Student: The target is a DUF3151 domain-containing protein: MTGANLLDQPETLLPAEPEVTEALSRTGMQDIATVVAAHPKSSLAWAALADVTHSQGRLLEAYAYARVGYHRGLDALRKAGWRGQGPIPWSHAPNRGVLRALFALRRAAAEIGETDEFERLTEFLNGADATVIPLLRSESDDSQKFPAAPPAVSPGEDPAPPTAAFFIQGEN

The starting minibinder is: VPERDRPLTPEEEEDVRRSLEKLAEKFAEFGSGGEFAEIAREFLEDLGEQFRRPPFARYEVRFVAALDQ

A model of the two together, with the target as the first chain:
């Protein structure tokens, strides 16, 4: 569905991690570190740990966990044939771990003022799958203890005026 | 020169060192498995470079405090 926004590069499709997804589904948020310790190469597990840690206000710790998940995800992508570009579609569920880790790292880069890294990760995510940033931004509204992106109706942030929407998402 | 490019103060350097030590303690609490320990060690070396960049150093006090929670 999103492959048309890239220059005919092959998609990268990671292998499934059923033991990780099962462990995360039965593990409370307080125990995600046990999943990471058991599956330390899983970008999905590290991203889940980064997200729960971020929701608890431990922002630099969450950055650290997202960065591990990012590196593990890059290792997995390269093993699957990725050469630094091409789609990494969200519709392929096993890709969601690295995409979540990338989003978590981008979120942390914004929080700590790493503007160059934030822009690089934005380009990375949009090249992989342009739907990921808006989808995960919307998802975080339900589970975040910090201010989430406003749901809408704020005149300066409402997508109804094209100018505000373009400034927020015009670089896709 | 942007603030993010200035050299670290001695206090900022110490905060980076303490933050890396605290993170290493956290990783040790997660597990002691050989593969996990190898990944954690490799990453702490990478993180040391990132934490010495000026924007990170200015947040080190908050990072250390968060780890103590």
């Amino acid at each position: 569905m999103t492959g048309a926004n890239l220059l005919d590069q092959p998609e990268t499709l990671l292998p499934a991690e059923p033991e990780v997804t099962e462990a995360l589904s039965r593990t409370g948020m307080q125990d995600i570190a046990t999943v990471v310790a058991a599956h330390p190469k899983s970008s999905l597990a590290w991203a889940a740990l980064a997200d729960v840690t971020h929701s608890q206000g431990r922002l630099l710790e969450a950055y650290a966990y997202a960065r591990v998940g990012y590196h593990r995800g890059l290792d997995a992508l390269r093993k699957a044939g990725w050469r630094g570009q091409g789609p990494i579609p969200w519709s392929h569920a096993p890709n969601r771990g690295v995409l979540r880790a990338l989003f978590a790292l981008r979120r942390a880069a914004a929080e700590i003022g790493e503007t160059d890294e934030f822009e690089r990760l934005t380009e990375f995510l949009n090249g992989a799958d342009a739907t990921v940033i808006p989808l995960l931004r919307s998802e975080s509204d339900d589970s975040q203890k910090f201010p989430a992106a406003p749901p809408a109706v704020s005149p300066g942030e409402d997508p109804a005026p094209p100018t505000a929407a373009f400034f927020i998402q015009g670089e896709n | 020169v942007p603030e993010r490019d200035r050299p670290l103060t001695p206090e900022e350097e110490e905060d980076v060192r303490r933050s890396l030590e605290k993170l290493a303690e956290k990783f040790a609490e997660f597990g002691s498995g050989g593969e996990f320990a190898e990944i954690a060690r490799e990453f702490l070396e990478d993180l040391g470079e990132q934490f010495r960049r000026p924007p990170f150093a200015r947040y080190e006090v908050r990072f250390v405090a968060a780890l103590d929670q």

Tutor: All structures and binding outcomes here are computed predictions, not laboratory measurements.

Student: The first round is R53Y+F56N. What happens?

Tutor: The binder's loop residue Arg53 has no stable contact, while Phe56, on helix 3, rests against target Tyr63, Ile112 and Glu114. The variant scores below the start and cannot be placed confidently. Losing the aromatic ring may matter, but the mutations are not separated.

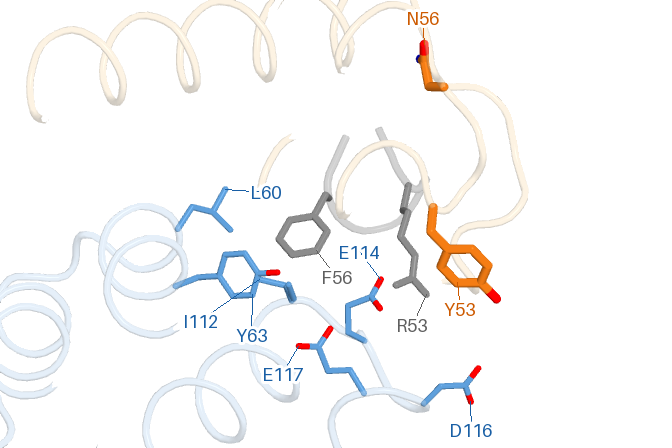
R53Y+F56N overlaid on the earlier pose near target Tyr63, Ile112 and Glu114, with old side chains gray, new ones orange and target residues blue. Here and below, any dashes link polar atoms that lie close in one sampled model; the discussion ignores those that don't recur across predictions.

Student: What about K26Y, on helix 1?

Tutor: Lys26 forms a salt bridge with target Glu61, close to the like-charged Arg58. Predicted affinity falls sharply, with no reliable pose. The bridge probably outweighs any repulsion, and the start remains the incumbent.

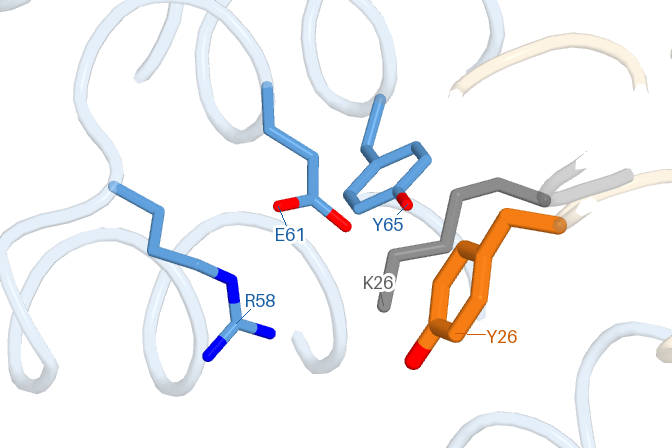
K26Y overlaid on the earlier pose, beside target Arg58, Glu61 and Tyr65.

Student: And R4E+F30I?

Tutor: Arg4, in a loop, grazes target Asp116; Phe30, on helix 1, meets target Ala33, Leu49 and Tyr65. This pair is predicted to bind far better and becomes the incumbent. Glu4 makes no lasting contact. In a shifted pose, Ile30 trades target Leu49 for Val36 and Ala37, while binder Leu23 and Phe27 gain target Leu60 and Val68, respectively. A compact, branched side chain may suit this hydrophobic patch, though R4E could contribute.

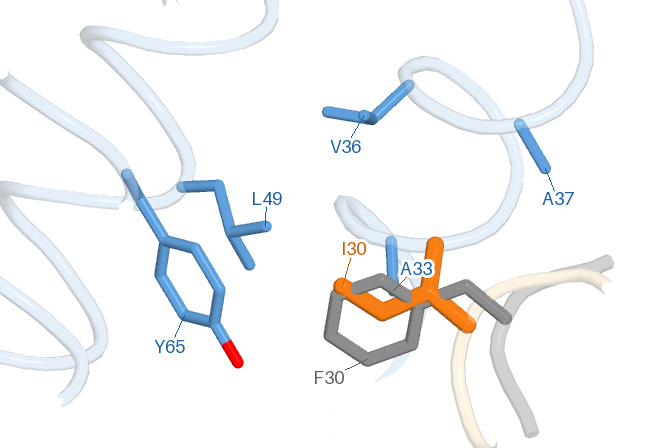
F30I among target Ala33, Val36, Ala37, Leu49 and Tyr65.

Student: How does F56Q+Y59T fare?

Tutor: On helix 3, Phe56 now only brushes target Tyr63, Arg67 and Glu114, and Tyr59 lies against target Ile112 and Glu114. Predicted affinity is about unchanged, so the incumbent stays. Gln56 has no steady partner, Thr59 meets target Glu117, and the binder moves, adding contacts with target Val36 and Lys41. These may offset the lost rings.

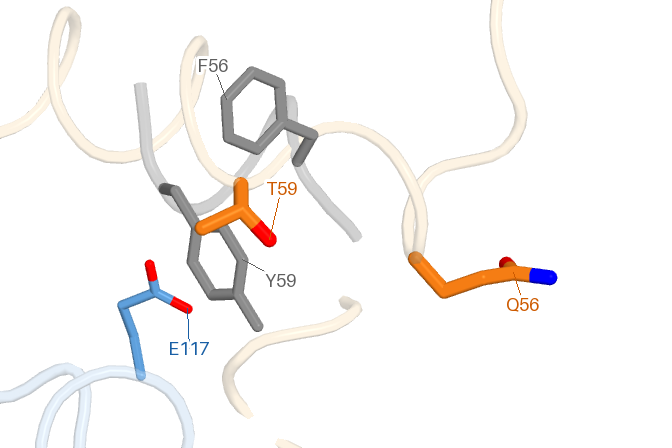
F56Q+Y59T near target Glu117, with the old binder overlaid on the new pose.

Student: What does F56M do alone?

Tutor: It replaces that same lightly touching ring and scores about level with the incumbent, which is retained. The pose shifts, and Met56 just grazes target Tyr63. Position 56 seems to contribute little in this design.

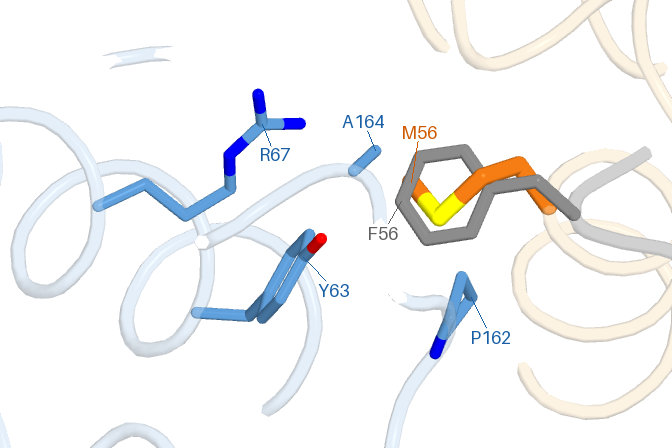
F56M near target Tyr63 and Arg67, with the old binder overlaid on the new pose.

Student: What about I39M+L47Y, on helix 2?

Tutor: Ile39 sits against target Pro40 and Arg72, and Leu47 against target Arg67. The variant is expected to be a much weaker binder. No dependable pose emerges, so poor fit of the flexible methionine or bulkier tyrosine is only a guess.

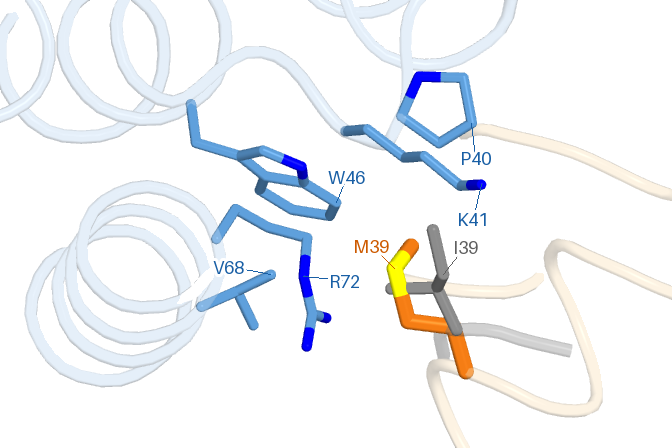
I39M beside target Pro40, Lys41 and Arg72.

Student: And S19Q+I30L, on helix 1?

Tutor: Ser19 skims target Leu60; Ile30 contacts target Ala33, Val36, Ala37 and Tyr65. This scores far below the incumbent. The pose shifts, with Gln19 reaching target Leu60 and binder Leu23 losing it. Leu30 exchanges target Val36 and Ala37 for Trp46 and Leu49. Since leucine and isoleucine are equal in size, branching may matter, although Gln19 could also be responsible.

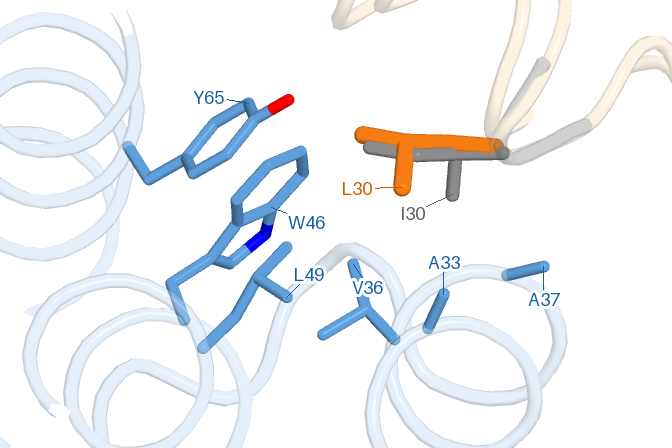
I30L among target Val36, Ala37, Trp46 and Leu49.

Student: What comes of F27Y+F63Y?

Tutor: Phe27, on helix 1, nestles against target Trp46, Tyr65 and Val68; Phe63, on helix 3, against target Leu60, Tyr63 and Ile112. Predicted affinity drops steeply, and the placement becomes uncertain. Burying a hydroxyl without a hydrogen-bond partner is costly, which could apply at either site.

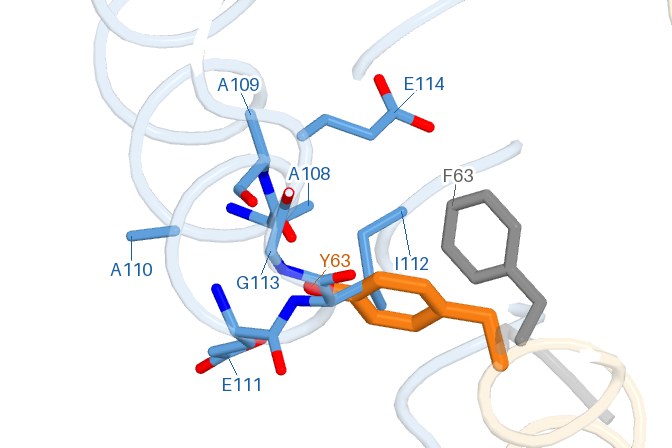
F63Y overlaid on the earlier pose, near target Ile112 and its neighbors.

Student: How about K22F+E60L?

Tutor: Lys22, on helix 1, hardly reaches target Glu61, and Glu60, on helix 3, has no regular partner. The pair is predicted to bind better and is carried forward. Phe22 lies against target Glu61, and binder Leu60 meets the target's own Leu60. As the pose adjusts, binder Phe56 engages target Tyr63 and Ile112, and binder Lys26 is no longer near target Arg58. Broader nonpolar packing plausibly helps, though neither mutation can be credited alone.

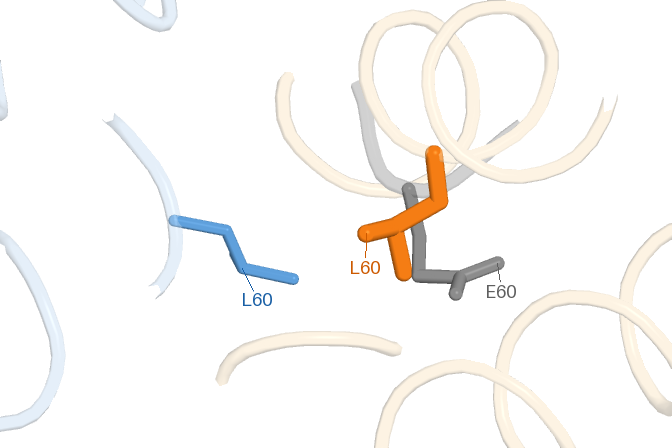
E60L beside target Leu60, with the old binder overlaid on the new pose.

Student: What does L23Y+R62L give?

Tutor: Leu23, on helix 1, touches target Leu60, Glu61 and Ala64; Arg62, on helix 3, has no stable contact. Predicted affinity falls. Leu62 also lacks a partner. Tyr23 hydrogen-bonds to the backbone of target Leu60, but the binder shifts and its Phe51 loses target Leu60 and Tyr63. The larger ring may cost more packing than its bond repays.

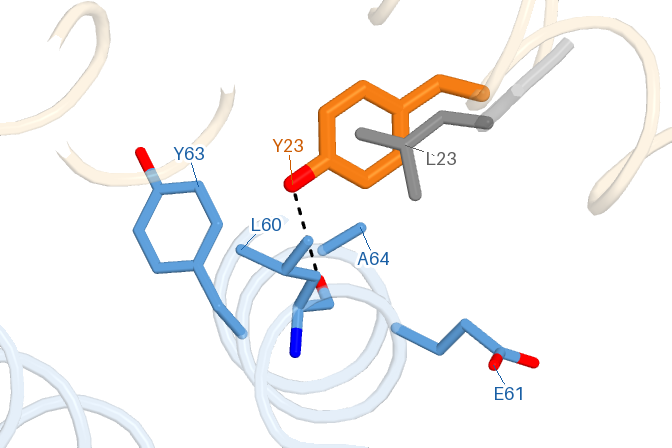
L23Y beside target Leu60, Glu61, Tyr63 and Ala64.

Student: And I30W+E35Q?

Tutor: Ile30 occupies the patch around target Val36, while Glu35, on helix 2, touches target Pro40 and forms a salt bridge with Lys41. The variant is predicted to bind far worse, without a trustworthy pose. Tryptophan may be too large, glutamine gives up the charge, and either could account for it.

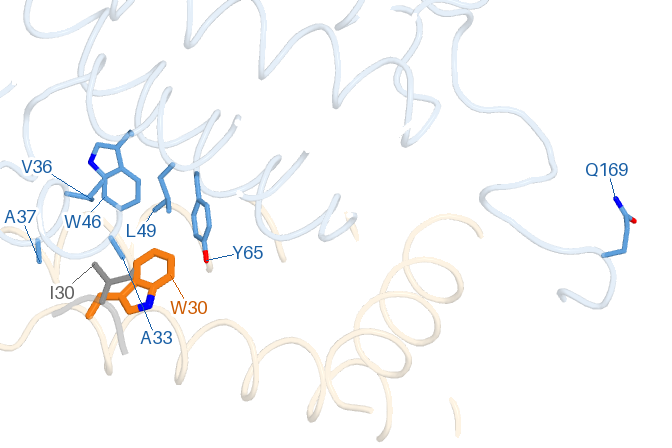
I30W among target Ala33, Val36, Trp46 and Tyr65.

Student: What about F51E, on helix 2?

Tutor: Phe51 leans on target Leu60 and Tyr63. The mutant scores below the incumbent. Glu51 holds no steady contact, and binder Phe56 loses target Ile112. A carboxylate is probably a poor match for this nonpolar surface.

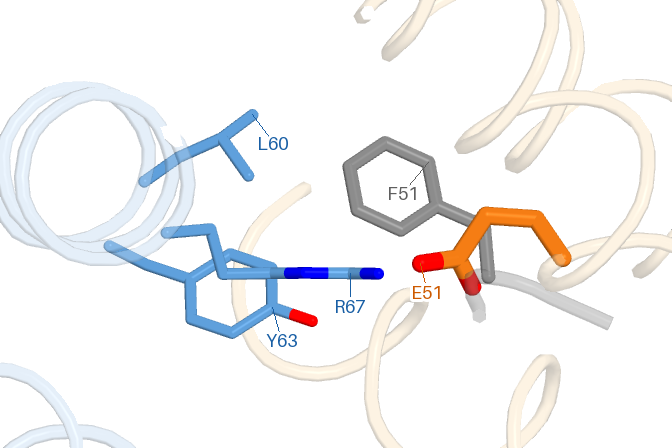
F51E near target Leu60, Tyr63 and Arg67.

Student: How does L23Y+E29R compare?

Tutor: Leu23 contacts target Leu60, Glu61 and Ala64, while Glu29, also on helix 1, has no consistent partner. A much weaker binder is expected, and no pose is convincing. Both variants carrying Tyr23 lose ground, which suggests crowding there without proving it.

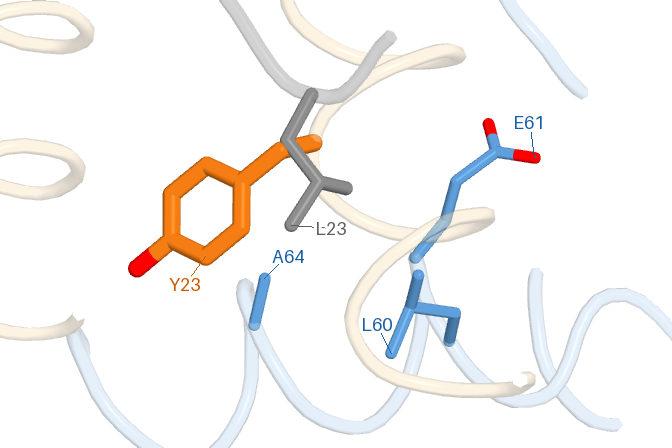
L23Y overlaid on the earlier pose, by target Leu60, Glu61 and Ala64.

Student: And Q50I, on helix 2?

Tutor: Gln50 rests against target Arg67. Predicted affinity rises, making this the incumbent. Ile50 keeps that contact; binder Phe56 gains target Leu60, while binder Phe51 loses target Tyr63. Arginine has a hydrocarbon stem beneath its charged tip, and isoleucine may pack along it better than glutamine does.

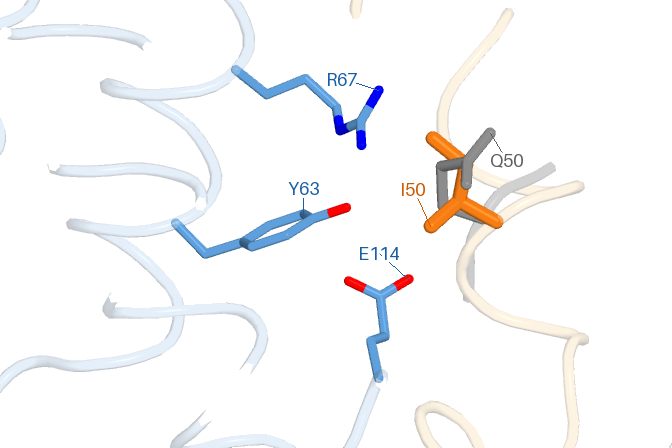
Q50I near target Tyr63, Arg67 and Glu114.

Student: What happens with K26T+F27Y?

Tutor: Lys26 lies along target Glu61, and Phe27 against target Trp46, Ala64, Tyr65 and Val68. The pair scores far below the incumbent, with no reliable placement. Both positions figure in earlier large losses, so removing the lysine, adding the ring hydroxyl, or both may be to blame.

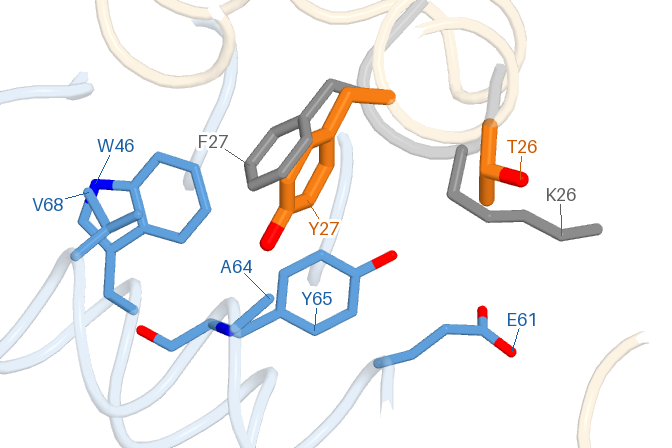
K26T+F27Y overlaid on the earlier pose, near target Trp46, Glu61 and Tyr65.

Student: How about L23I+F63M?

Tutor: Leu23 touches target Leu60, Glu61 and Ala64, and Phe63 now touches target Leu60. The variant is predicted to bind worse. Ile23 keeps the same partners, but Met63 has none, and binder Tyr59 loses target Leu59 and Leu60. That hints at looser helix 3 packing, without clearing Ile23.

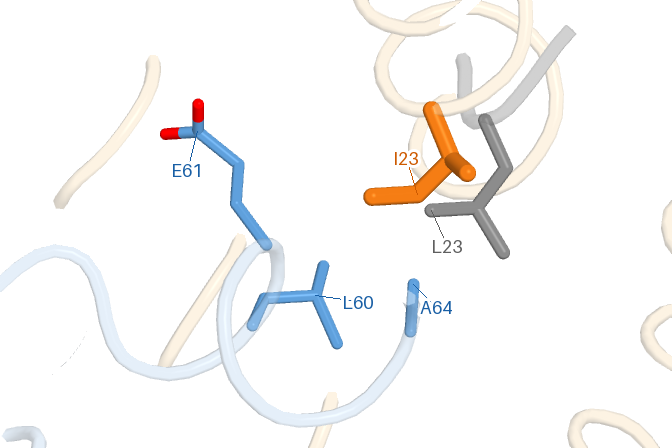
L23I against target Leu60, Glu61 and Ala64.

Student: What does E35N do?

Tutor: Glu35 contacts target Pro40 and pairs its charge with target Lys41. Predicted affinity falls sharply. Asn35, shorter and neutral, merely brushes Pro40. The lost salt bridge is the likely cause, and a new one between binder Glu42 and target Arg72 apparently cannot compensate.

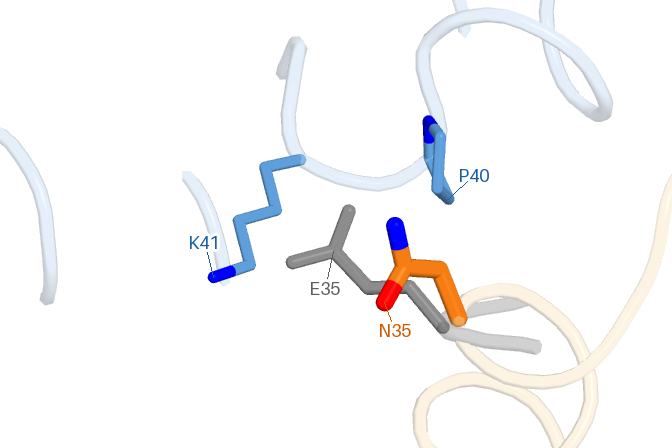
E35N beside target Pro40 and Lys41.

Student: And P55A+F63Y, on helix 3?

Tutor: Pro55 sits against target Glu114, and Phe63 against target Leu60. This is expected to be a weaker binder. Ala55 only skims target Ile112, Gly113 and Glu114, Tyr63 of the binder retains target Leu60, and binder Phe56 loses it. Proline's packing or rigidity may matter, but so may the added hydroxyl.

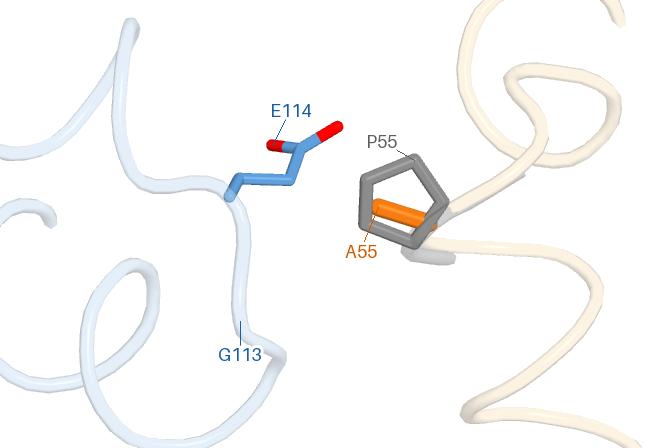
P55A beside target Gly113 and Glu114.

Student: Which design is best overall?

Tutor: The one carrying R4E+K22F+F30I+Q50I+E60L, which has a confidently modelled interface and is predicted to bind far better than the start: VPEEDRPLTPEEEEDVRRSLEFLAEKFAEIGSGGEFAEIAREFLEDLGEIFRRPPFARYLVRFVAALDQ

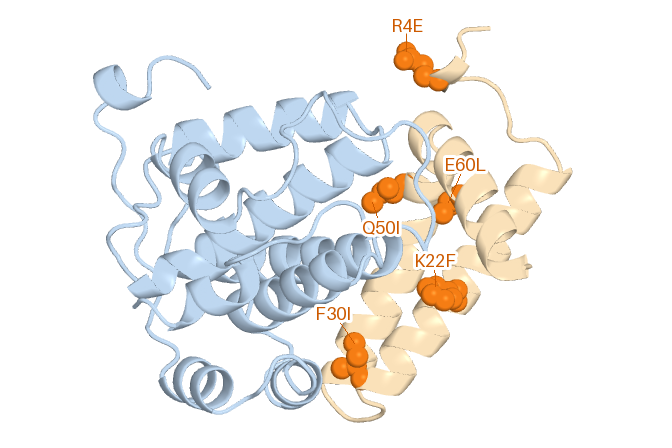
The final complex, with the target pale blue, the binder pale orange and side chains differing from the start as orange spheres.

Student: What does this target want from a binder?

Tutor: The predictions favor a closely fitted hydrophobic face. On binder helix 1, that means leucine at 23 against target Leu60 and Ala64, phenylalanine at 27 against target Trp46 and Tyr65, and isoleucine at 30 against target Val36 and Ala37. They also favor isoleucine at 39 by target Pro40 and at 50 by target Arg67, phenylalanine at 22, and nonpolar side chains at 51, 60 and 63 around target Leu60. Two charges appear worth keeping: binder Glu35 for target Lys41, and binder Lys26 for target Glu61.

The predictions discourage removing those charges or putting an acid at 51. Variants with tyrosine at 23, 27 or 63, or leucine or tryptophan at 30, also score lower, though that evidence comes from paired mutations. Binder positions 56 and 59 look more tolerant, at least in a pose where Phe56 makes little contact.